# Mutating a minibinder against a CENP-V/GFA domain protein

The target is a bacterial CENP-V/GFA domain-containing protein.

Target sequence: MPLYEGRCHCGALTLSYTTASEPGAIQPRACDCSYCTRQGAMYVSDPAGSLSLAGEPRIYRQGEERAEFLSCGRCGVLLAVVHQQRGAVNVRCLERFAEFGSPVAVSPQQLSADEKVARWLANWTPLL

Starting binder sequence: GLEEFFSDEEDQRKIRELMEYIEYFEENEDKMSDEEKFRYFKEFRALVQELEVNGEELNFLQAEFPEFFAKMRKFFLYRN

This is the structural model for those sequences.
């Protein structure tokens, strides 16, 4: 299964993301909430893949305190959002970002708290 | 058994190898320093990639060994 490496700007926080999908077939999800729009974040995930991170992230909690946003503790770049054992990757941090497809707008903030968790469980990547 | 979750014999052998790796850790972790545990976790992550473990297999392993995976994440995310 292909592996895609990512890092923050300074290199102190890194990730590895595996997916069977070709990057051009993957449409990153541009969340419209105020945090994600201020970050310019777009997410990819694959429930059949894997996600691992290394480093000391700064954690910011949103979404009824259930979603944890992991940014580099040194340079501040956002790499991933996680909940329990699953996560999604900020595709802008992947070395091969330019190969991914056109983003699609999504509005998860219109979902209830339980609906958000169900969406994450269905769509996010198993975290190592 | 594994055949109830994974029909392919190669997948079953792959998962069994990983389970044995985790079980050895759980039986011997009290004899390991933090540095040795960190090295063990790095090797485990490398093995997962080498064997091309997929998300369904990872979900199974995490359900079977939740403490192992929680400890591994702690060593990579919150301690370094």
């Amino acid at each position: 299964m292909p592996l895609y490496e990512g890092r923050c700007h300074c290199g102190a926080l890194t990730l590895s993301y595996t997916t069977a999908s070709e990057p051009g077939a993957i449409q990153p999800r541009a969340c419209d909430c105020s945090y994600c729009t201020r970050q310019g974040a777009m997410y990819v995930s694959d429930p059949a893949g894997s996600l691992s991170l290394a480093g000391e992230p700064r954690i910011y909690r949103q979404g009824e305190e259930r979603a944890e946003f992991l940014s580099c503790g040194r340079c501040g770049v956002l790499l991933a959002v996680v909940h329990q054992q699953r996560g999604a990757v900020n595709v802008r941090c992947l070395e091969r970002f330019a190969e991914f497809g056109s983003p699609v707008a999504v509005s998860p903030q219109q979902l209830s708290a339980d609906e958000k968790v169900a969406r994450w469980l269905a769509n996010w990547t198993p975290l190592l | 058994g594994l055949e109830e979750f994974f029909s392919d014999e190669e997948d079953q052998r792959k998962i069994r190898e990983l389970m044995e790796y985790i079980e050895y850790f759980e039986e011997n972790e009290d004899k390991m320093s933090d540095e040795e545990k960190f090295r063990y976790f790095k090797e485990f992550r490398a093995l997962v990639q080498e064997l091309e473990v997929n998300g369904e297999e990872l979900n199974f392993l995490q359900a079977e060994f939740p403490e192992f995976f929680a400890k591994m994440r702690k060593f990579f995310l919150y301690r370094n």

Nothing here is measured in a laboratory: every structure and every effect is a computed prediction.

## Asparagine 59 to glutamate

When introduced into helix 3 of the binder, asparagine 59 to glutamate has essentially no predicted effect on binding. Neither version can be placed reliably on the target, so there are no contacts to compare. The starting design remains the reference, meaning the best design so far, on which each new mutant is built.

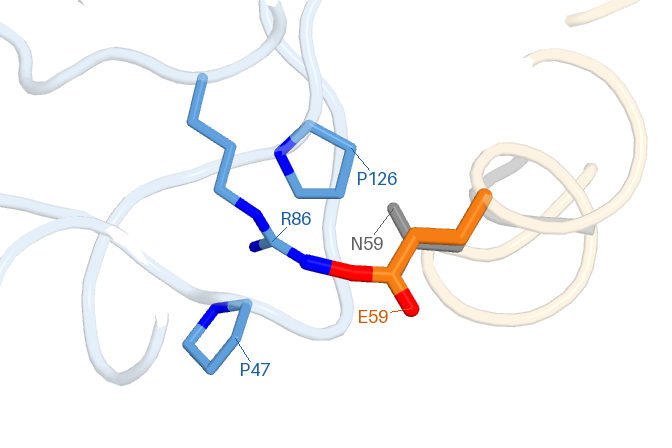
Asparagine 59 (gray) to glutamate (orange), with target Pro47, Arg86 and Pro126 in blue. Dashes in these pictures mark polar contacts in a single prediction; a bond that most other predictions lack is treated as absent in the text.

## Leucine 58 to isoleucine and asparagine 59 to tryptophan

Together, leucine 58 to isoleucine and asparagine 59 to tryptophan have a favorable computed effect on binding. Helix 3 now docks, with Ile58 against target Ser50, Pro126 and Leu128, and Trp59 against target Pro47, Arg86 and Pro126. Burying nonpolar surface probably helps, although neither mutation can be credited alone. Both are carried forward.

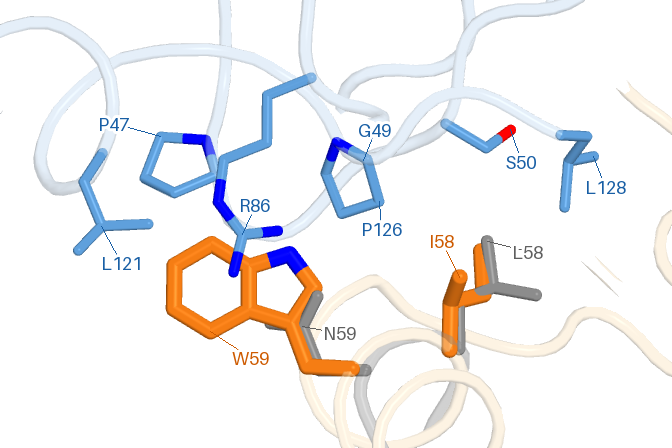
Leucine 58 to isoleucine and asparagine 59 to tryptophan, with target Pro47, Ser50, Arg86, Pro126 and Leu128.

## Arginine 79 to histidine

In the arginine 79 to histidine mutant, predicted recognition of the target is about the same. This loop arginine only grazes target Glu56, and histidine finds no lasting partner, so little seems to be at stake. The reference keeps Arg79.

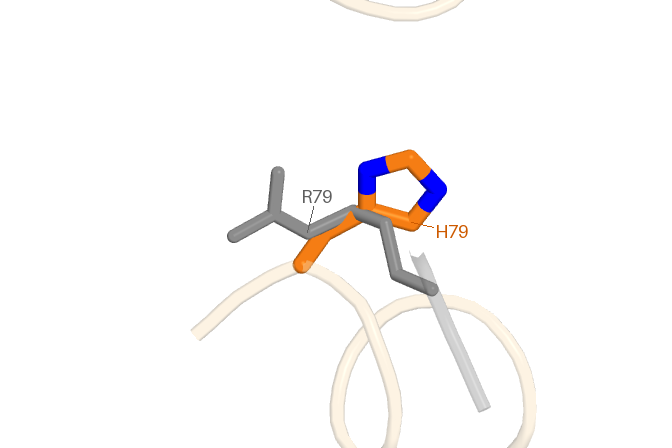
Arginine 79 to histidine, with the old binder laid onto the new pose and no target residue nearby.

## Phenylalanine 69 to serine

With phenylalanine 69 to serine in helix 4, the binder is predicted to underperform the reference. The ring brushes target Gln85 and Leu128, whereas serine holds neither, and binder Ile58 also loses touch with Leu128. The ring may support the surrounding packing, and it stays.

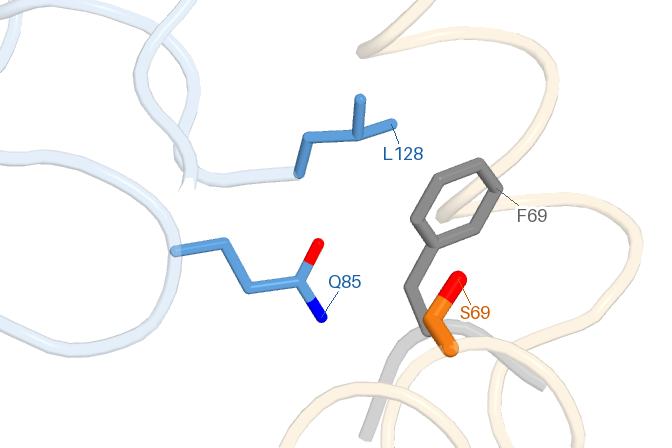
Phenylalanine 69 to serine, with target Gln85 and Leu128.

## Glutamate 56 to isoleucine

Glutamate 56 to isoleucine sharply diminishes modelled affinity. Glu56, in helix 3, makes no persistent target contact, so contacts do not explain why the mutant no longer docks reliably. The mutation is dropped.

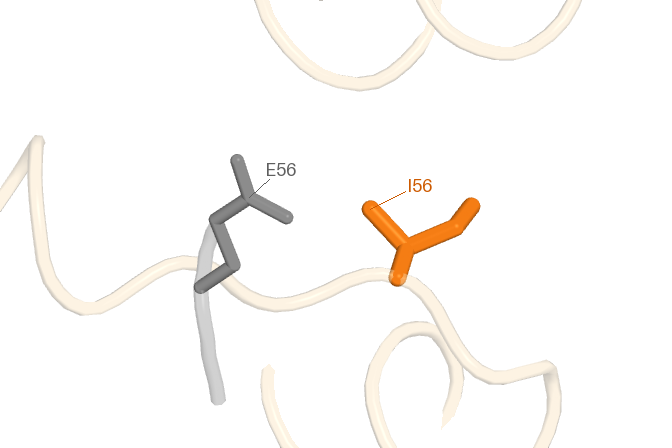
Glutamate 56 to isoleucine, laid onto the reference pose, with no target residue nearby.

## Glycine 55 to phenylalanine

When introduced into helix 3, glycine 55 to phenylalanine is predicted to impair binding severely. Gly55 forms a backbone-to-backbone hydrogen bond with target Ala48, while the mutant has no dependable placement. Such a close approach probably leaves no room for a ring. Glycine is retained.

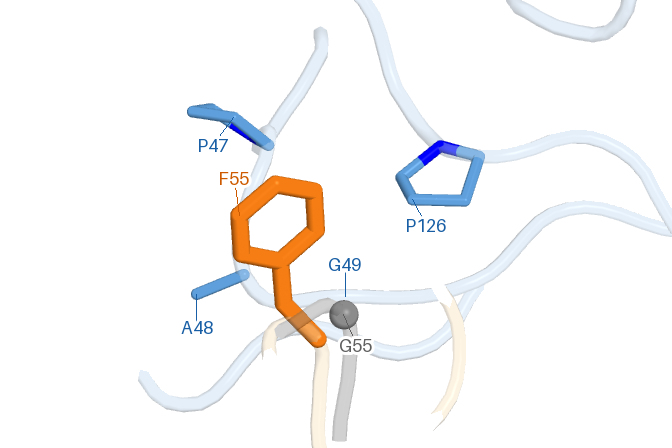
Glycine 55 to phenylalanine, laid onto the reference pose, with target Pro47, Ala48, Gly49 and Pro126.

## Arginine 45 to glutamate

For arginine 45 to glutamate, the computed effect on binding is strongly unfavorable. From helix 2, Arg45 lies against target Ser52 and Leu128 and hydrogen-bonds to the backbones of Leu53 and Leu128. Glutamate is shorter and cannot donate such bonds, which may be why docking becomes uncertain. Arg45 stays.

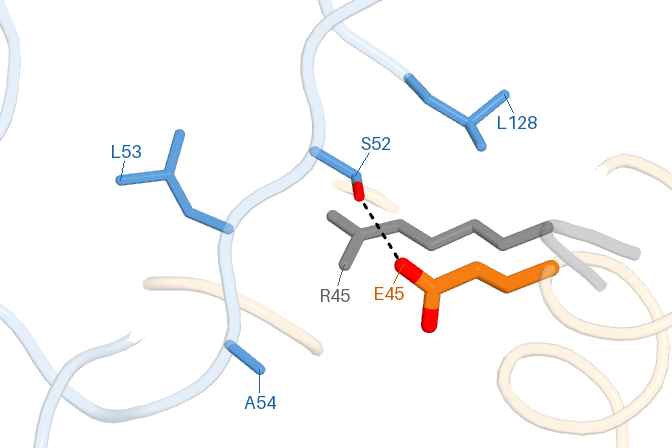
Arginine 45 to glutamate, with target Ser52, Leu53, Ala54 and Leu128.

## Phenylalanine 76 to methionine

In the phenylalanine 76 to methionine mutant, predicted recognition is better. Phe76 only skims target Leu53, Gly55 and Pro57, whereas Met76 makes a backbone-to-backbone hydrogen bond with target Gly55. Binder Arg73 also gains packing against target Gln85 and Leu128. A flexible side chain may let helix 4 settle better than a rigid ring does. This mutant becomes the reference.

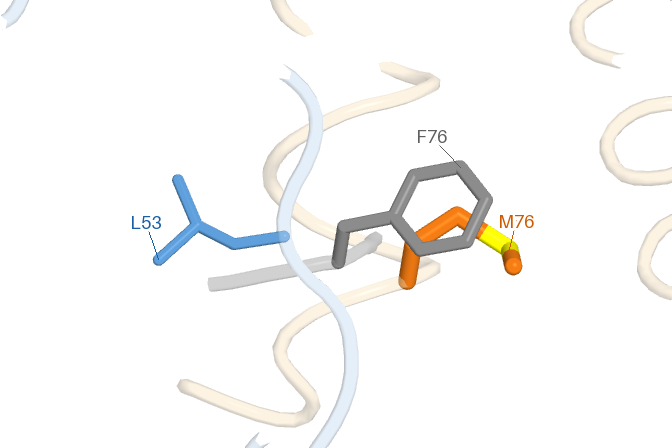
Phenylalanine 76 to methionine, with target Leu53.

## Methionine 72 to leucine and leucine 77 to valine

With methionine 72 to leucine and leucine 77 to valine in helix 4, the binder is expected to fall behind the reference. Position 72 still meets target Leu128, but Val77 loses target Ala54 while keeping Leu53 and Pro57, and binder Arg73 loses target Leu128. Shorter reach may be responsible, though the two effects cannot be separated. Neither mutation is kept.

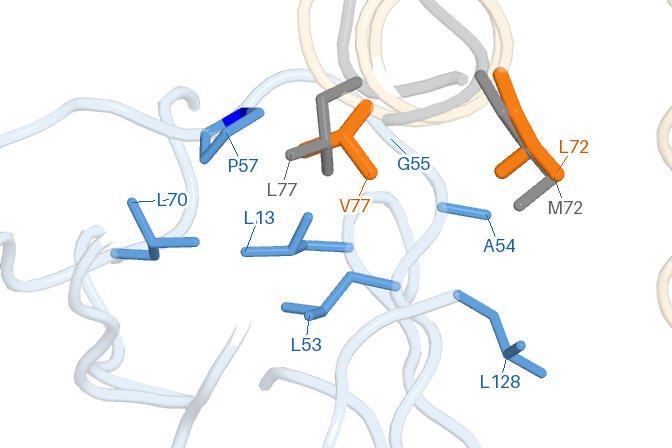
Methionine 72 to leucine and leucine 77 to valine, with target Leu53, Ala54, Pro57 and Leu128.

## Glutamine 49 to histidine

Glutamine 49 to histidine enhances predicted affinity. Both side chains reach from helix 2 to rest on target Leu3, but histidine trades a hydrogen bond with target Ser50 for one with the backbone of Met1. Its flat, polar ring may suit packing beside the target's N-terminus. His49 joins the reference.

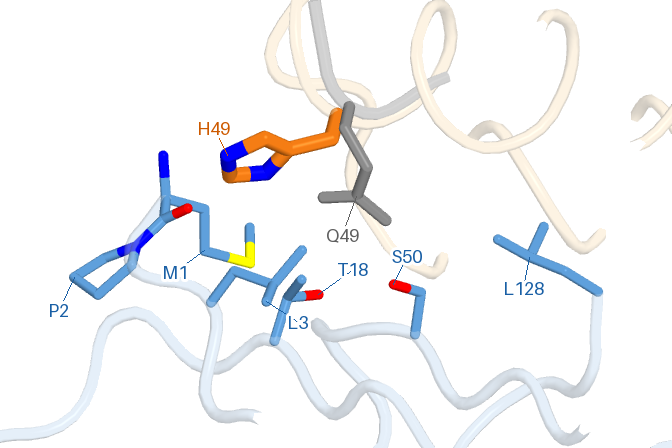
Glutamine 49 to histidine, with target Met1, Leu3 and Ser50.

## Arginine 79 to methionine

When introduced into this binder, arginine 79 to methionine greatly impairs modelled binding. Arg79 now leans on target Ile59, while the mutant cannot be positioned with confidence. Since histidine is tolerated in an earlier reference without a lasting contact, the contacts offer no clear explanation. The reference stands.

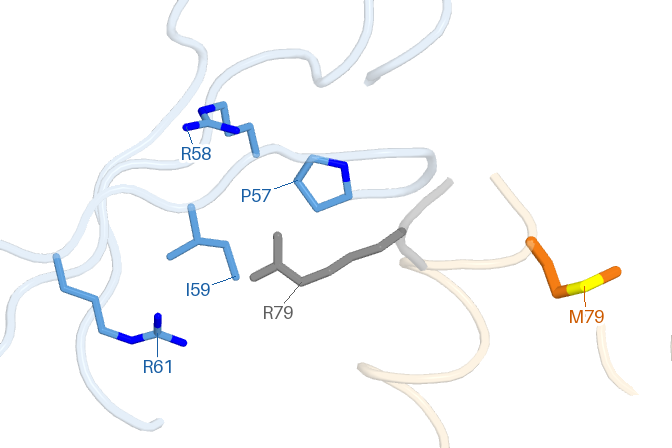
Arginine 79 to methionine, laid onto the reference pose, with target Pro57, Arg58, Ile59 and Arg61.

## Methionine 72 to histidine and methionine 76 to leucine

The predicted effect of methionine 72 to histidine with methionine 76 to leucine is strongly unfavorable. In the reference, Met72 touches target Leu128 and Met76 bonds to target Gly55, but the mutant has no reliable binding mode. A polar ring beside leucine, branching at position 76, or both could be the cause. Both methionines remain.

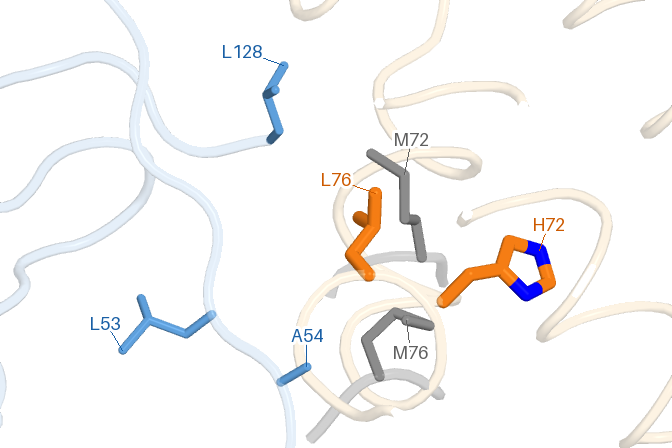
Methionine 72 to histidine and methionine 76 to leucine, laid onto the reference pose, with target Leu53, Ala54 and Leu128.

## Arginine 45 to glutamate in the updated reference

When arginine 45 to glutamate is made alongside His49 and Met76, predicted recognition is again far poorer. Glu45 hydrogen-bonds to target Ser52, but arginine's packing and its bonds to the target backbone disappear, and binder Val48 loses target Leu128. Because Leu128 ends the target chain, its carboxylate may also repel glutamate. Arg45 is kept.

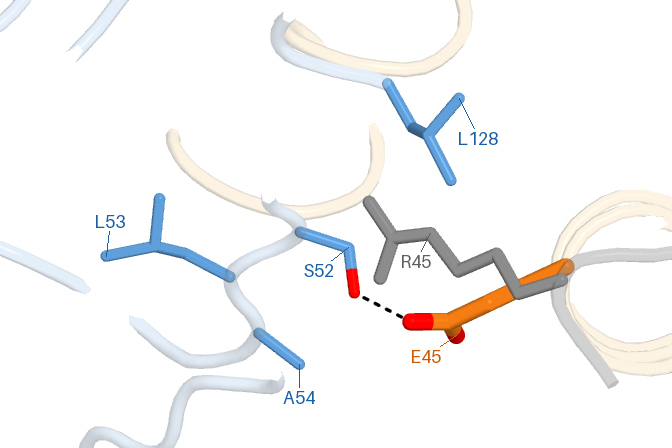
Arginine 45 to glutamate, with target Ser52, Leu53, Ala54 and Leu128.

## Phenylalanine 69 to glutamate and methionine 72 to valine

With phenylalanine 69 to glutamate and methionine 72 to valine in place, the binder is predicted to trail the reference by a wide margin. Both original residues press against target Leu128, and the mutant's placement is uncertain. Adding charge while removing nonpolar bulk probably spoils the leucine's pocket. The pair is discarded.

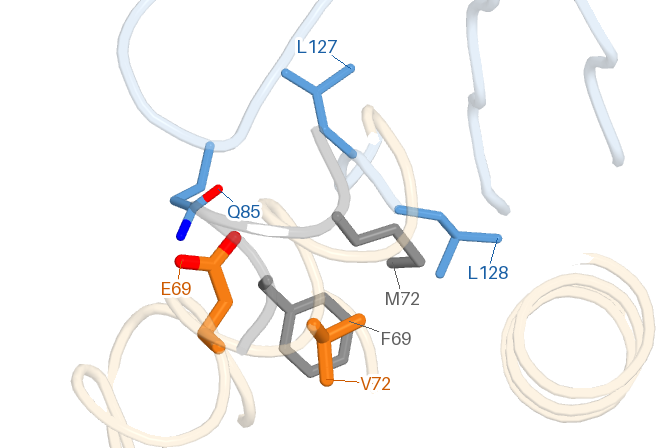
Phenylalanine 69 to glutamate and methionine 72 to valine, laid onto the reference pose, with target Gln85, Leu127 and Leu128.

## Arginine 79 to aspartate

Arginine 79 to aspartate seems to leave predicted affinity intact. Aspartate gives up the contact with target Ile59 and reverses the charge, suggesting that neither feature is essential. With no gain, the reference is unchanged.

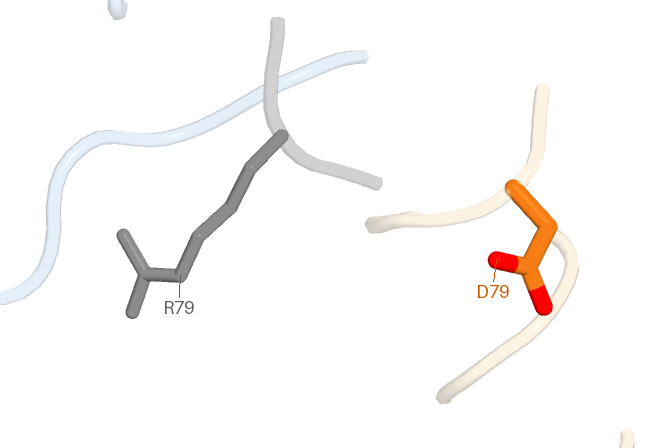
Arginine 79 to aspartate, with the old binder laid onto the new pose and no target residue nearby.

## Arginine 45 to tryptophan

When introduced into helix 2, arginine 45 to tryptophan is expected to weaken binding greatly. No convincing complex emerges. Tryptophan offers bulk, but probably cannot reproduce arginine's hydrogen bonds to the backbones of target Leu53 and Leu128. The mutation is dropped.

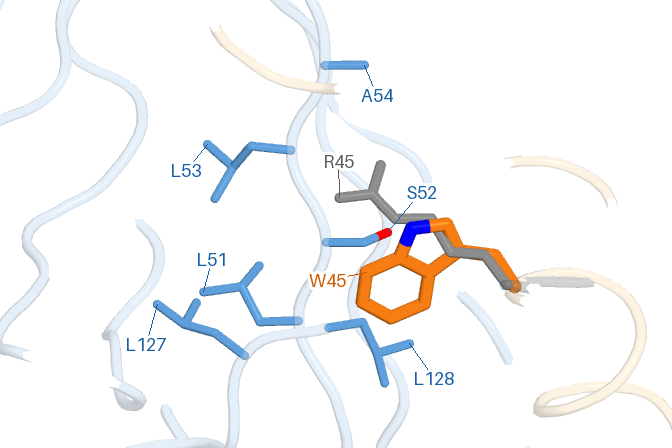
Arginine 45 to tryptophan, laid onto the reference pose, with target Ser52, Leu53 and Leu128.

## Tryptophan 59 to threonine

For tryptophan 59 to threonine, the computed effect on binding is favorable. Packing against target Arg86 and Pro126 gives way to a hydrogen bond with Arg86. A small hydroxyl-bearing side chain may suit this charged partner better than a large ring. Thr59 is carried forward.

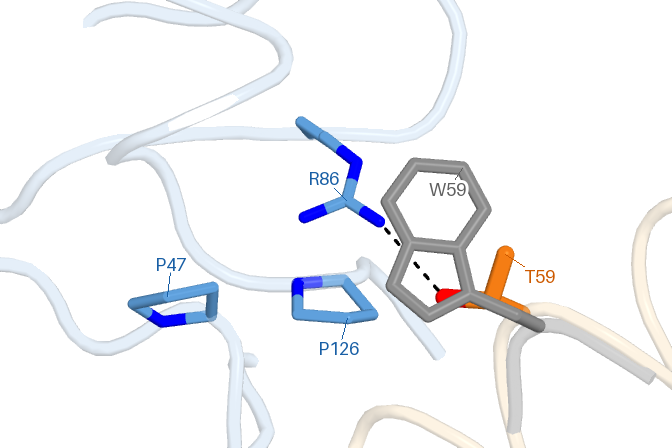
Tryptophan 59 to threonine, with target Pro47, Arg86 and Pro126.

## Valine 53 to alanine

In the valine 53 to alanine mutant, predicted recognition is far poorer. Val53, in the loop before helix 3, has no stable target contact. Ala53 grazes target Met1, and binder Glu52 gains contacts with target Met1 and Ser50. However, binder Gly55 loses its bond to target Ala48, and Ile58 loses target Ser50 and Pro126. Valine may act indirectly by positioning helix 3, and it is retained.

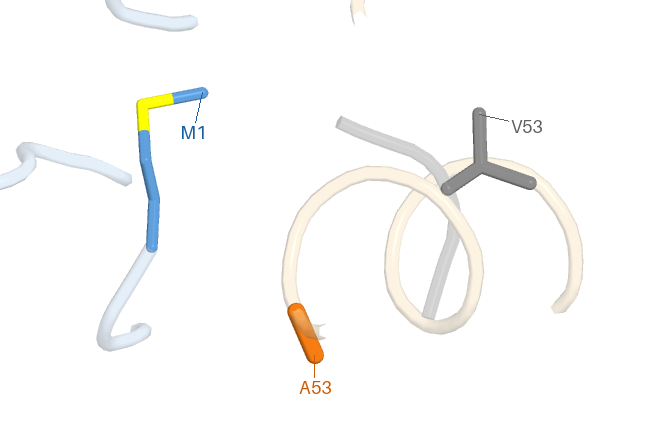
Valine 53 to alanine, with the old binder laid onto the new pose, beside target Met1.

## The final design and what the target wants

The best design is the tryptophan 59 to threonine mutant. It differs from the start at His49, Ile58, Thr59 and Met76, and is predicted to bind far better, through a confidently modelled interface.

Final binder sequence: GLEEFFSDEEDQRKIRELMEYIEYFEENEDKMSDEEKFRYFKEFRALVHELEVNGEEITFLQAEFPEFFAKMRKFMLYRN

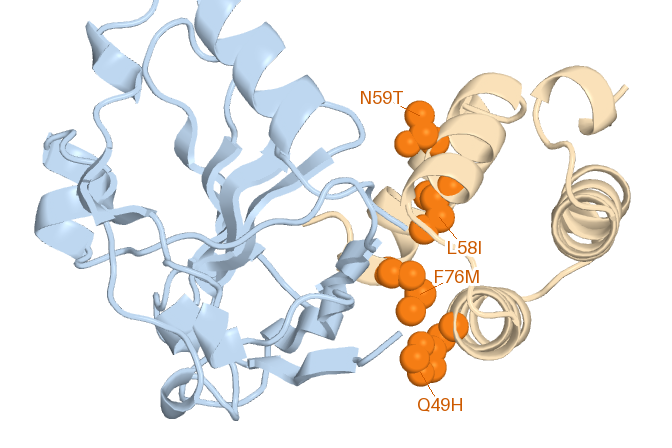
The final complex, with the target pale blue, the binder pale orange and side chains that differ from the start as orange spheres.

The predictions favor a binder that surrounds target Leu128 with nonpolar side chains, here Val48, Ile58, Phe69 and Met72, flanked by Arg45 and Arg73. Position 45 prefers arginine, which bonds to the target backbone, over glutamate or tryptophan.

Around this center, they favor histidine at 49 against target Leu3, glycine at 55 beside target Ala48, and threonine at 59 bonding to target Arg86, while binder Gln62 bonds to the backbones of target Gln85 and Leu127. In helix 4, flexible Met76 makes a backbone bond with target Gly55, and nonpolar Leu77 covers target Leu53, Ala54 and Pro57.

The predictions disfavor bulk at binder position 55 and polar replacements for Phe69. Binder position 79 accepts histidine or aspartate but not methionine. Binder Val53 and Glu56 are also worth preserving, even though neither holds the target directly.